Scientist: A tryptophan sits on a helix at this binding site, near several tyrosines. The target is UDP-4-amino-4,6-dideoxy-N-acetyl-beta-L-altrosamine N-acetyltransferase from Bacteroidota.

Target sequence: MPTNLLRPLTADDLELVRTWRNSEAVAQYMYTSAPVSAEQQQAWFARVVADASKEYWVIMHQGRPVGVANLYAINPDFRSCYWAFYLGDPDLRGSGLGARVEYAVLEHVFEERKLNKLLCEVFVSNDKVVALHEKFGFRRESYFRQHVYKNGTFHDVVGLALLRREWQLLREQLQARFVRG

Starting minibinder, 92 residues: SDDDAAEVERLARAFTNRLAEHLGGGAFSSARELELDALSEIRKAAARRRSGSRLSAREARRELLRAFGLNPELDDEEMRRLFERIFEILAR

The predicted pose of the binder on its target:
């Protein structure tokens, strides 16, 4: 994992992460919408550090923390996990940073952890993130109708996944397109 | 049983939706992550009950609320009903 792009989340990051989580730019795409209190943030971090099925990073850009990426539900028996990420500054969306993060996470999941399947769940309305995952070879494999109630309305969620063998077929092309280029 | 597993799955989603209304956005980019965290807490409490603890559903609910940084006296009747049903199924 390149530490100039992704470094482990620590307690020192918690207030910055809370600021992002409470911003409209991030919160609109998150499952929960109420403001995050300091107590909730500390309780969340305590659960994260105690849970071997999770892994959290801070996304770094030009030496500055700019977002969070994570794995959850890491299952060594099925060799699978889920992942998610967000950028705290929406102006960084479309900058190529998200694609570099995704590549690094795929390298970690498939080559370092040697898992077989990586999954994610995304609001259907988050077209740009769905498109980004599909550019990396993720395939839609589930659809959850009216899965989340948020801000007075129900939202559909799409589940996508990528297999290790599919990643390996695309790996060099993706590196050339999104990391070196 | 298979019927119990399916019922817990349905109840857990409803419980997670209620819990999410009291939580801030940031830790949970997906409903699945929150649901898995919440179920983990309920399963730990239920396992203690199955192994002989006198842990009540009310006490277990208070523990879960504290684990999420919420007031253990939080007044949400529907969330309480959902928790208690899940806990009692899992604690059998």

How do they meet?

Colleague: A binder loop runs past the target's Trp44 and Tyr31, helix 2 faces its Tyr72, Glu121 and Lys54, and helix 3 meets its Arg47. Every structure and outcome here is computed, with nothing measured in a lab. Each step mutates the best binder so far, called the reference.

Scientist: What does F15L/A27N/A31P do?

Colleague: It ranks better and becomes the reference. In the loop, Asn27 keeps alanine's contact with target Trp44, adds packing against Val36, and hydrogen-bonds to Gln41 and Trp44. Pro31 opens helix 2 against target Tyr31, as alanine did, while Leu15 makes no lasting contact. Asparagine's reach may help, but no mutation is isolated.

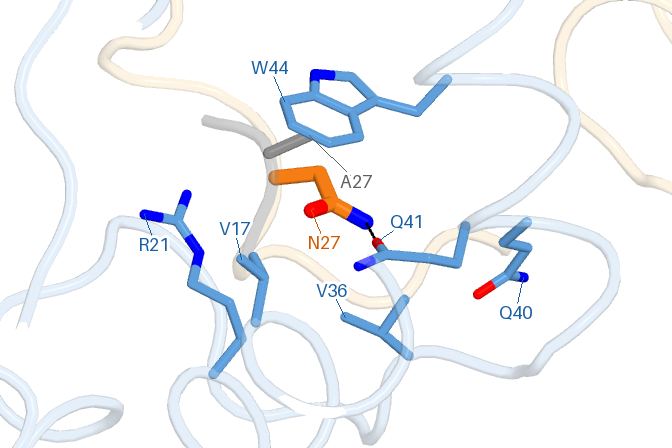
A27N, with the old side chain gray, the new one orange, and target residues including Val36, Gln41 and Trp44 blue. In every panel, a dashed line is a polar contact in that particular model; the text counts only contacts that most of the models share.

Scientist: And A14R/E35R/E41Q/E88R, all in helices?

Colleague: The set is predicted to be helpful and is carried forward. Residue 41 only grazes target Arg47 before and after, and the others have no steady target partner. Binder Phe28 gains packing against target Tyr31, but the mutated residues' contacts don't explain the improvement.

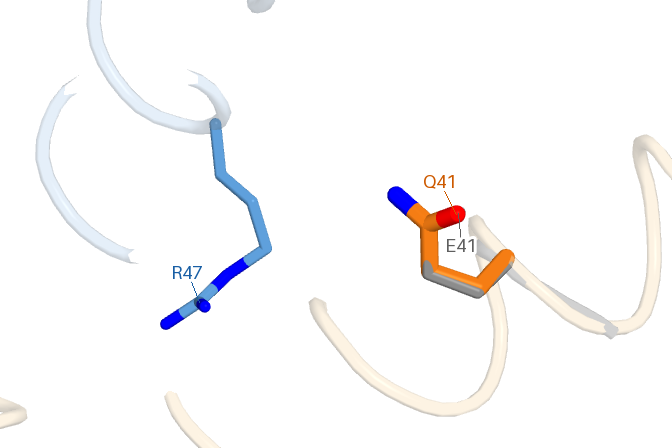
E41Q beside target Arg47.

Scientist: How does F28W/E33H fare?

Colleague: It ranks far worse, with no reliable placement of the binder. Phe28 lay against target Tyr31 and Thr32, while Glu33 paired with Lys54 and hydrogen-bonded to Tyr56. Histidine lacks the negative charge, and tryptophan may crowd the loop.

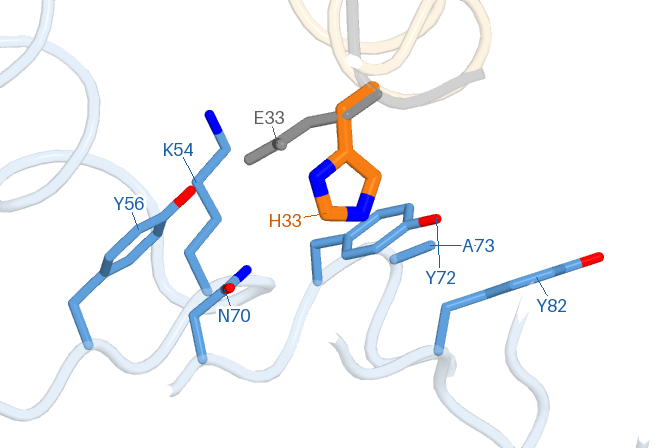
E33H overlaid on the reference pose, near target Lys54, Tyr56 and Tyr72.

Scientist: What about D3A/T16S/N27D/S53E?

Colleague: This step is predicted to be harmful. Asp27 loses the backbone hydrogen bond to target Trp44 and only brushes Arg21 and Met30, while binder Gly26 loses its bond to Arg21. A charge may fit poorly here, though the other mutations, which lack steady target contacts, could contribute.

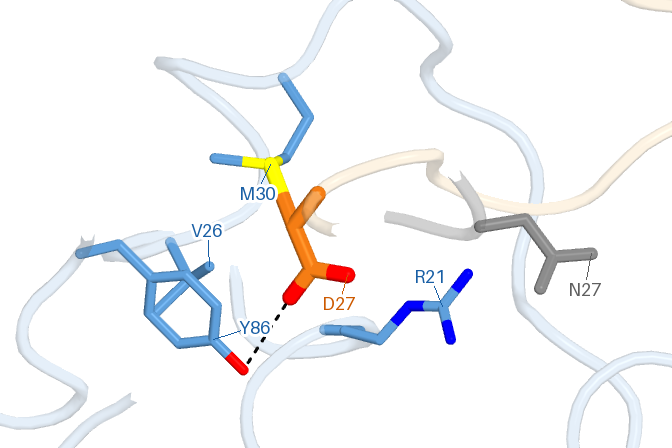
N27D near target Arg21 and Met30, with the old binder overlaid on the new pose.

Scientist: And T16A/G26A/S30T/P31M?

Colleague: It ranks worse. Thr30 and Met31 preserve contacts with target Tyr72 and Tyr31, and Ala16 has none. Ala26 loses glycine's backbone bond to target Arg21, which binder Phe28 picks up. The loop may need glycine's flexibility.

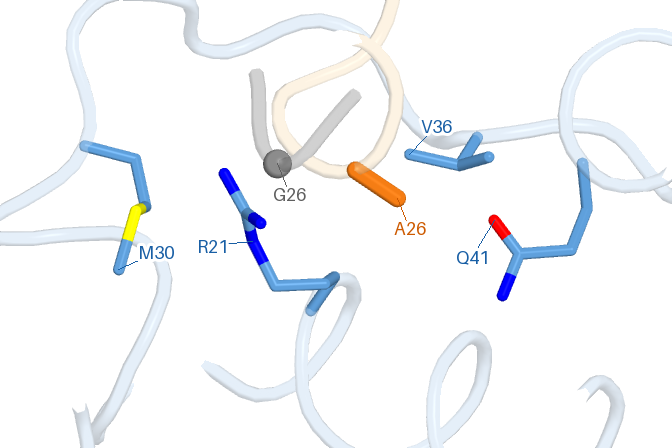
G26A near target Arg21 and Val36.

Scientist: What happens with R66I/G69L, in helix 3 and the following loop?

Colleague: The pair is predicted to destabilize the complex greatly, leaving its arrangement uncertain. Both original residues only skimmed the target helix around Ala43, so lost contacts explain little. Leucine might strain a turn that suits glycine.

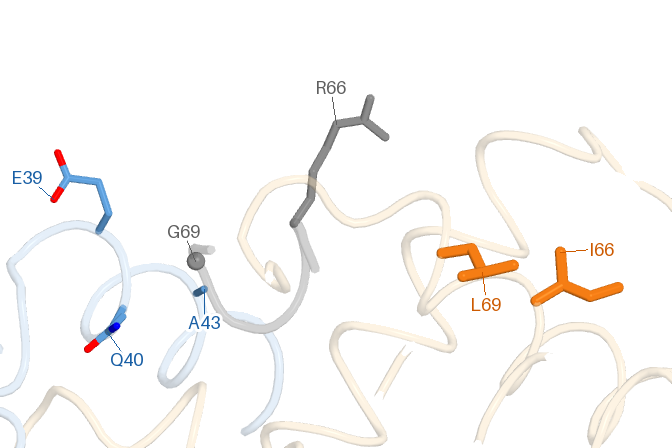
R66I/G69L overlaid on the reference pose, beside target Glu39, Gln40 and Ala43.

Scientist: How about N27W/P31L/E33N/D37W?

Colleague: It ranks far worse and cannot be docked convincingly. Glu33 and Asp37 in helix 2 formed salt bridges with target Lys54, and Asp37 also with Arg47. Removing those acids is a plausible cause, as is added bulk at 27, 31 and 37.

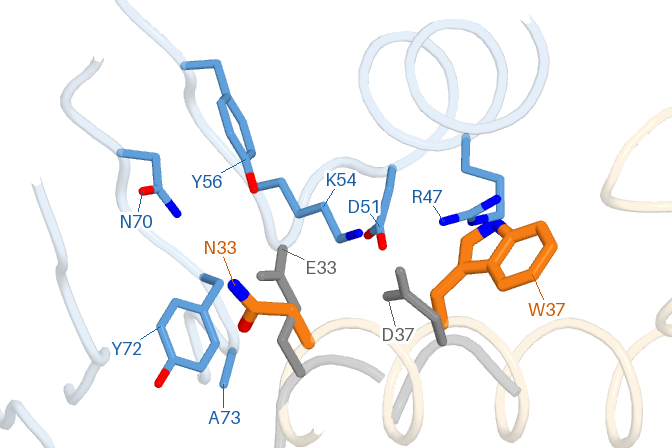
E33N/D37W overlaid on the reference pose, near target Arg47, Lys54 and Tyr72.

Scientist: And S30A/E33N/F68V?

Colleague: This is predicted to be very harmful, with no trustworthy pose. Ala30 lacks the hydroxyl that bonded to target Tyr72, Asn33 lacks the charge for Lys54, and Val68 lacks the ring that rested against Arg47. Any of these could matter.

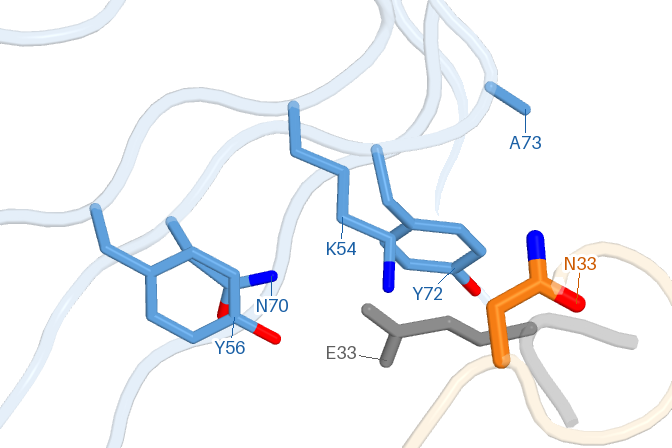
E33N overlaid on the reference pose, near target Lys54, Tyr56 and Tyr72.

Scientist: What comes of E21Y/P31L/R32D/G69H?

Colleague: It ranks far worse, and the binder's position is unresolved. Arg32 hydrogen-bonded to target Tyr82 and paired with Glu121, which aspartate would probably repel. The step also replaces Pro31 and the lightly touching Glu21 and Gly69, so charge reversal may not be the whole cause.

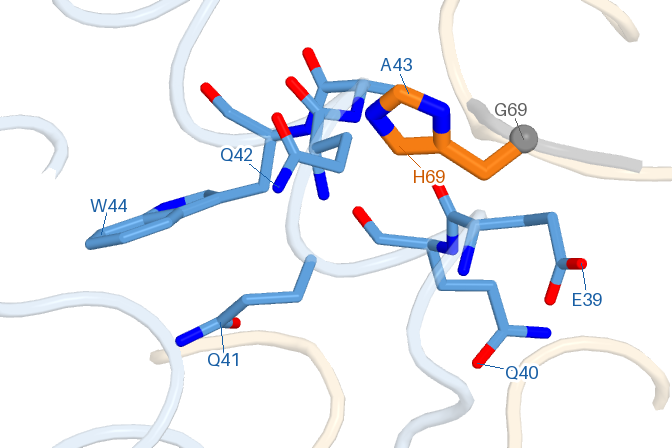
G69H overlaid on the reference pose, beside target Glu39, Gln40 and Ala43.

Scientist: And N17Q/G26A/N27D/A67D?

Colleague: Strong destabilization is predicted, without a dependable structure. Gly26, Asn27 and Ala67 made backbone hydrogen bonds with target Arg21, Trp44 and Arg47, respectively, while Asn17 had no steady partner. New side chains may disturb such bonds by shifting the backbone.

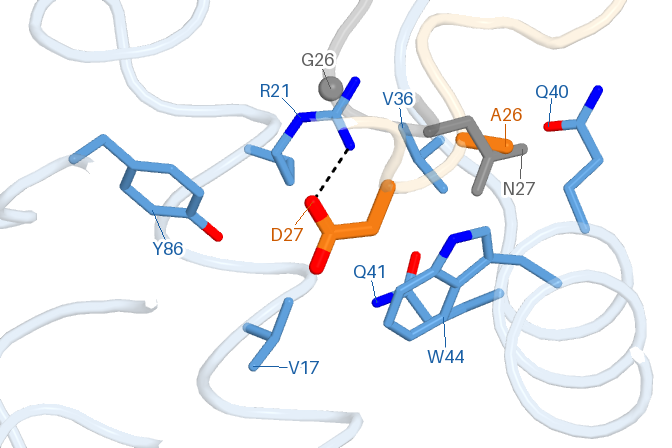
G26A/N27D near target Arg21, Gln41 and Trp44.

Scientist: What does D3A/N27M do?

Colleague: It is predicted to stabilize the complex and becomes the reference. Met27 trades the backbone bond to target Trp44 for packing against Arg21, Val36, Gln40, Gln41 and Trp44. A flexible, nonpolar chain seems to fill this pocket, although binder Asp37 loses its bridge to target Arg47. Residue 3 has no steady target contact, making methionine the likelier contributor.

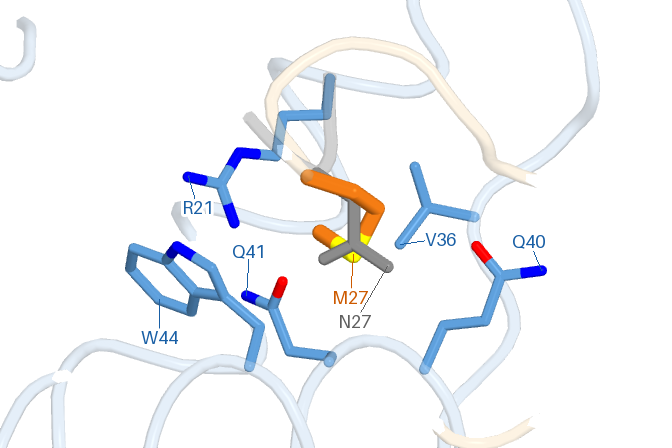
N27M among target Arg21, Val36, Gln40, Gln41 and Trp44.

Scientist: How does T16S/M27N compare?

Colleague: It ranks worse. Asn27 hydrogen-bonds to target Gln41 and Trp44 but gives up methionine's broad packing. That suggests filling the pocket matters more, although T16S clouds the comparison.

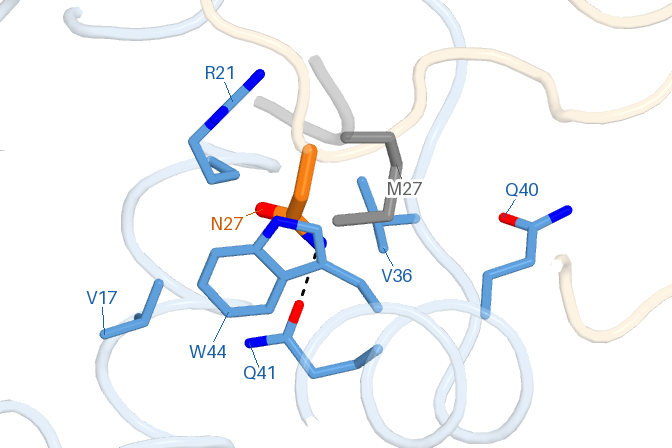
M27N near target Val36, Gln41 and Trp44.

Scientist: And T16S/S51A, in helices 1 and 2?

Colleague: The pair is predicted to be harmful. Neither original residue steadily touched the target, and Ser16 only grazes its Tyr31. Hydrogen bonds elsewhere come and go, offering no clear explanation. T16S could therefore share the blame in earlier steps.

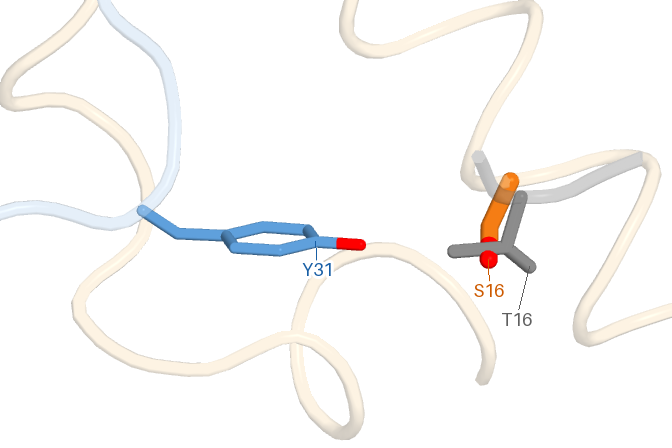
T16S beside target Tyr31.

Scientist: What about G24A/E33V/D37H/F68L?

Colleague: It ranks far worse, with no credible docking. Both acids that paired with target Lys54 disappear, along with the ring against Arg47. Alanine may also distort the loop where Gly24's backbone bonded to target Thr32 and Gln40.

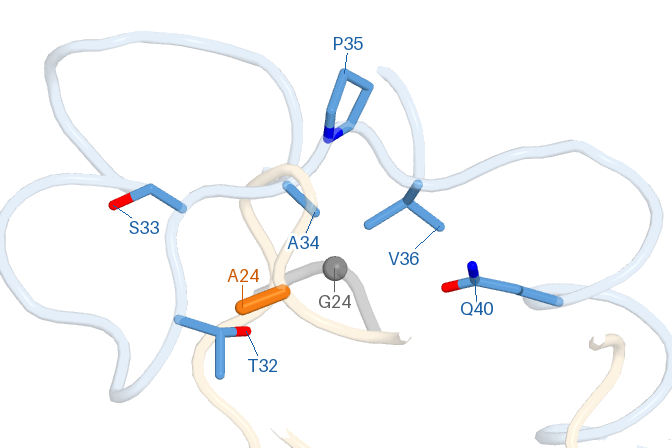
G24A overlaid on the reference pose, near target Thr32 and Gln40.

Scientist: And D2A/M27A?

Colleague: This is predicted to destabilize the complex. Ala27 only brushes target Arg21, Thr32 and Val36, losing the packing against Trp44. Residue 2 has no steady target contact, so an underfilled pocket is the likelier reason.

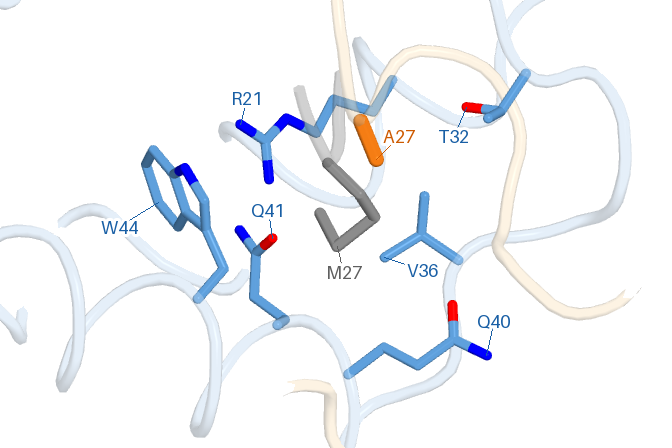
M27A near target Arg21, Val36 and Trp44.

Scientist: How does E33D/F68P fare?

Colleague: It ranks far worse, and the pose is uncertain. Aspartate keeps the charge but may fall short of target Lys54 and Tyr72. Proline removes the ring against target Arg47 and may disrupt helix 3. The effects can't be separated.

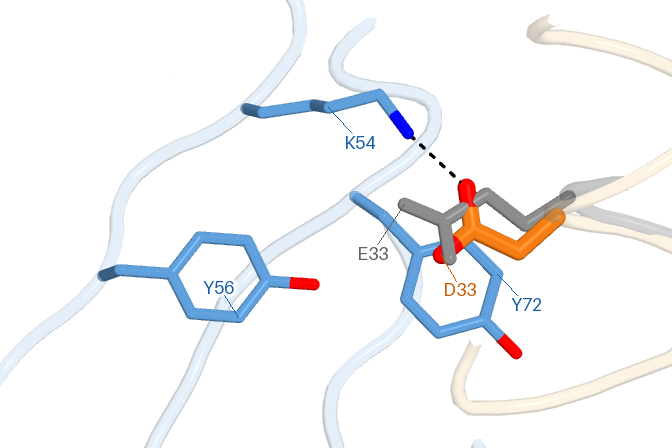
E33D overlaid on the reference pose, near target Lys54, Tyr56 and Tyr72.

Scientist: Which design ranks best overall?

Colleague: The one carrying D3A/A14R/F15L/A27M/A31P/E35R/E41Q/E88R. It ranks far better than the start, with a confidently predicted interface.

Final sequence: SDADAAEVERLARRLTNRLAEHLGGGMFSSPRELRLDALSQIRKAAARRRSGSRLSAREARRELLRAFGLNPELDDEEMRRLFERIFRILAR

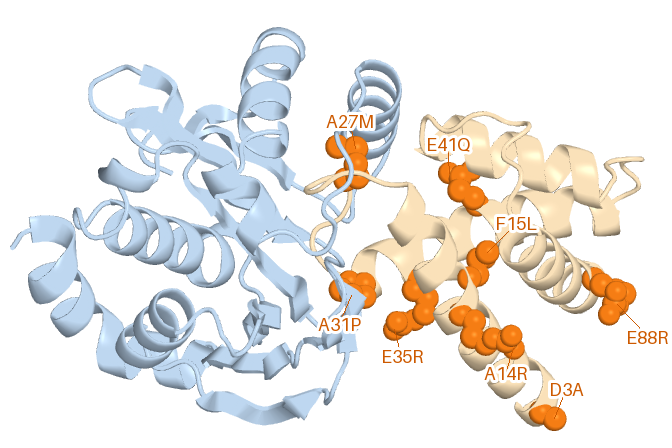
The final complex, with the target pale blue, the binder pale orange, and side chains that differ from the start as orange spheres.

Scientist: So what does this target want from a binder?

Colleague: The predictions favor a glycine-rich loop at 24 to 26 whose backbone bonds to target Thr32, Gln40 and Arg21, followed by methionine at 27 to fill the pocket beside Trp44. They keep Phe28 and Pro31 against target Tyr31, with small hydroxyl side chains at 29 and 30 for its Tyr56, Asn70 and Tyr72.

In helix 2, they favor complementary charges: Arg32 for target Glu121, and Glu33 and Asp37 for target Lys54. In helix 3, they favor Phe68's ring against target Arg47.

They disfavor removing those charges or that ring, replacing binder Gly24, Gly26, Gly69 or Thr16, and putting a tiny, acidic or very bulky residue at 27. Every step combines mutations, so each single-position preference remains an inference.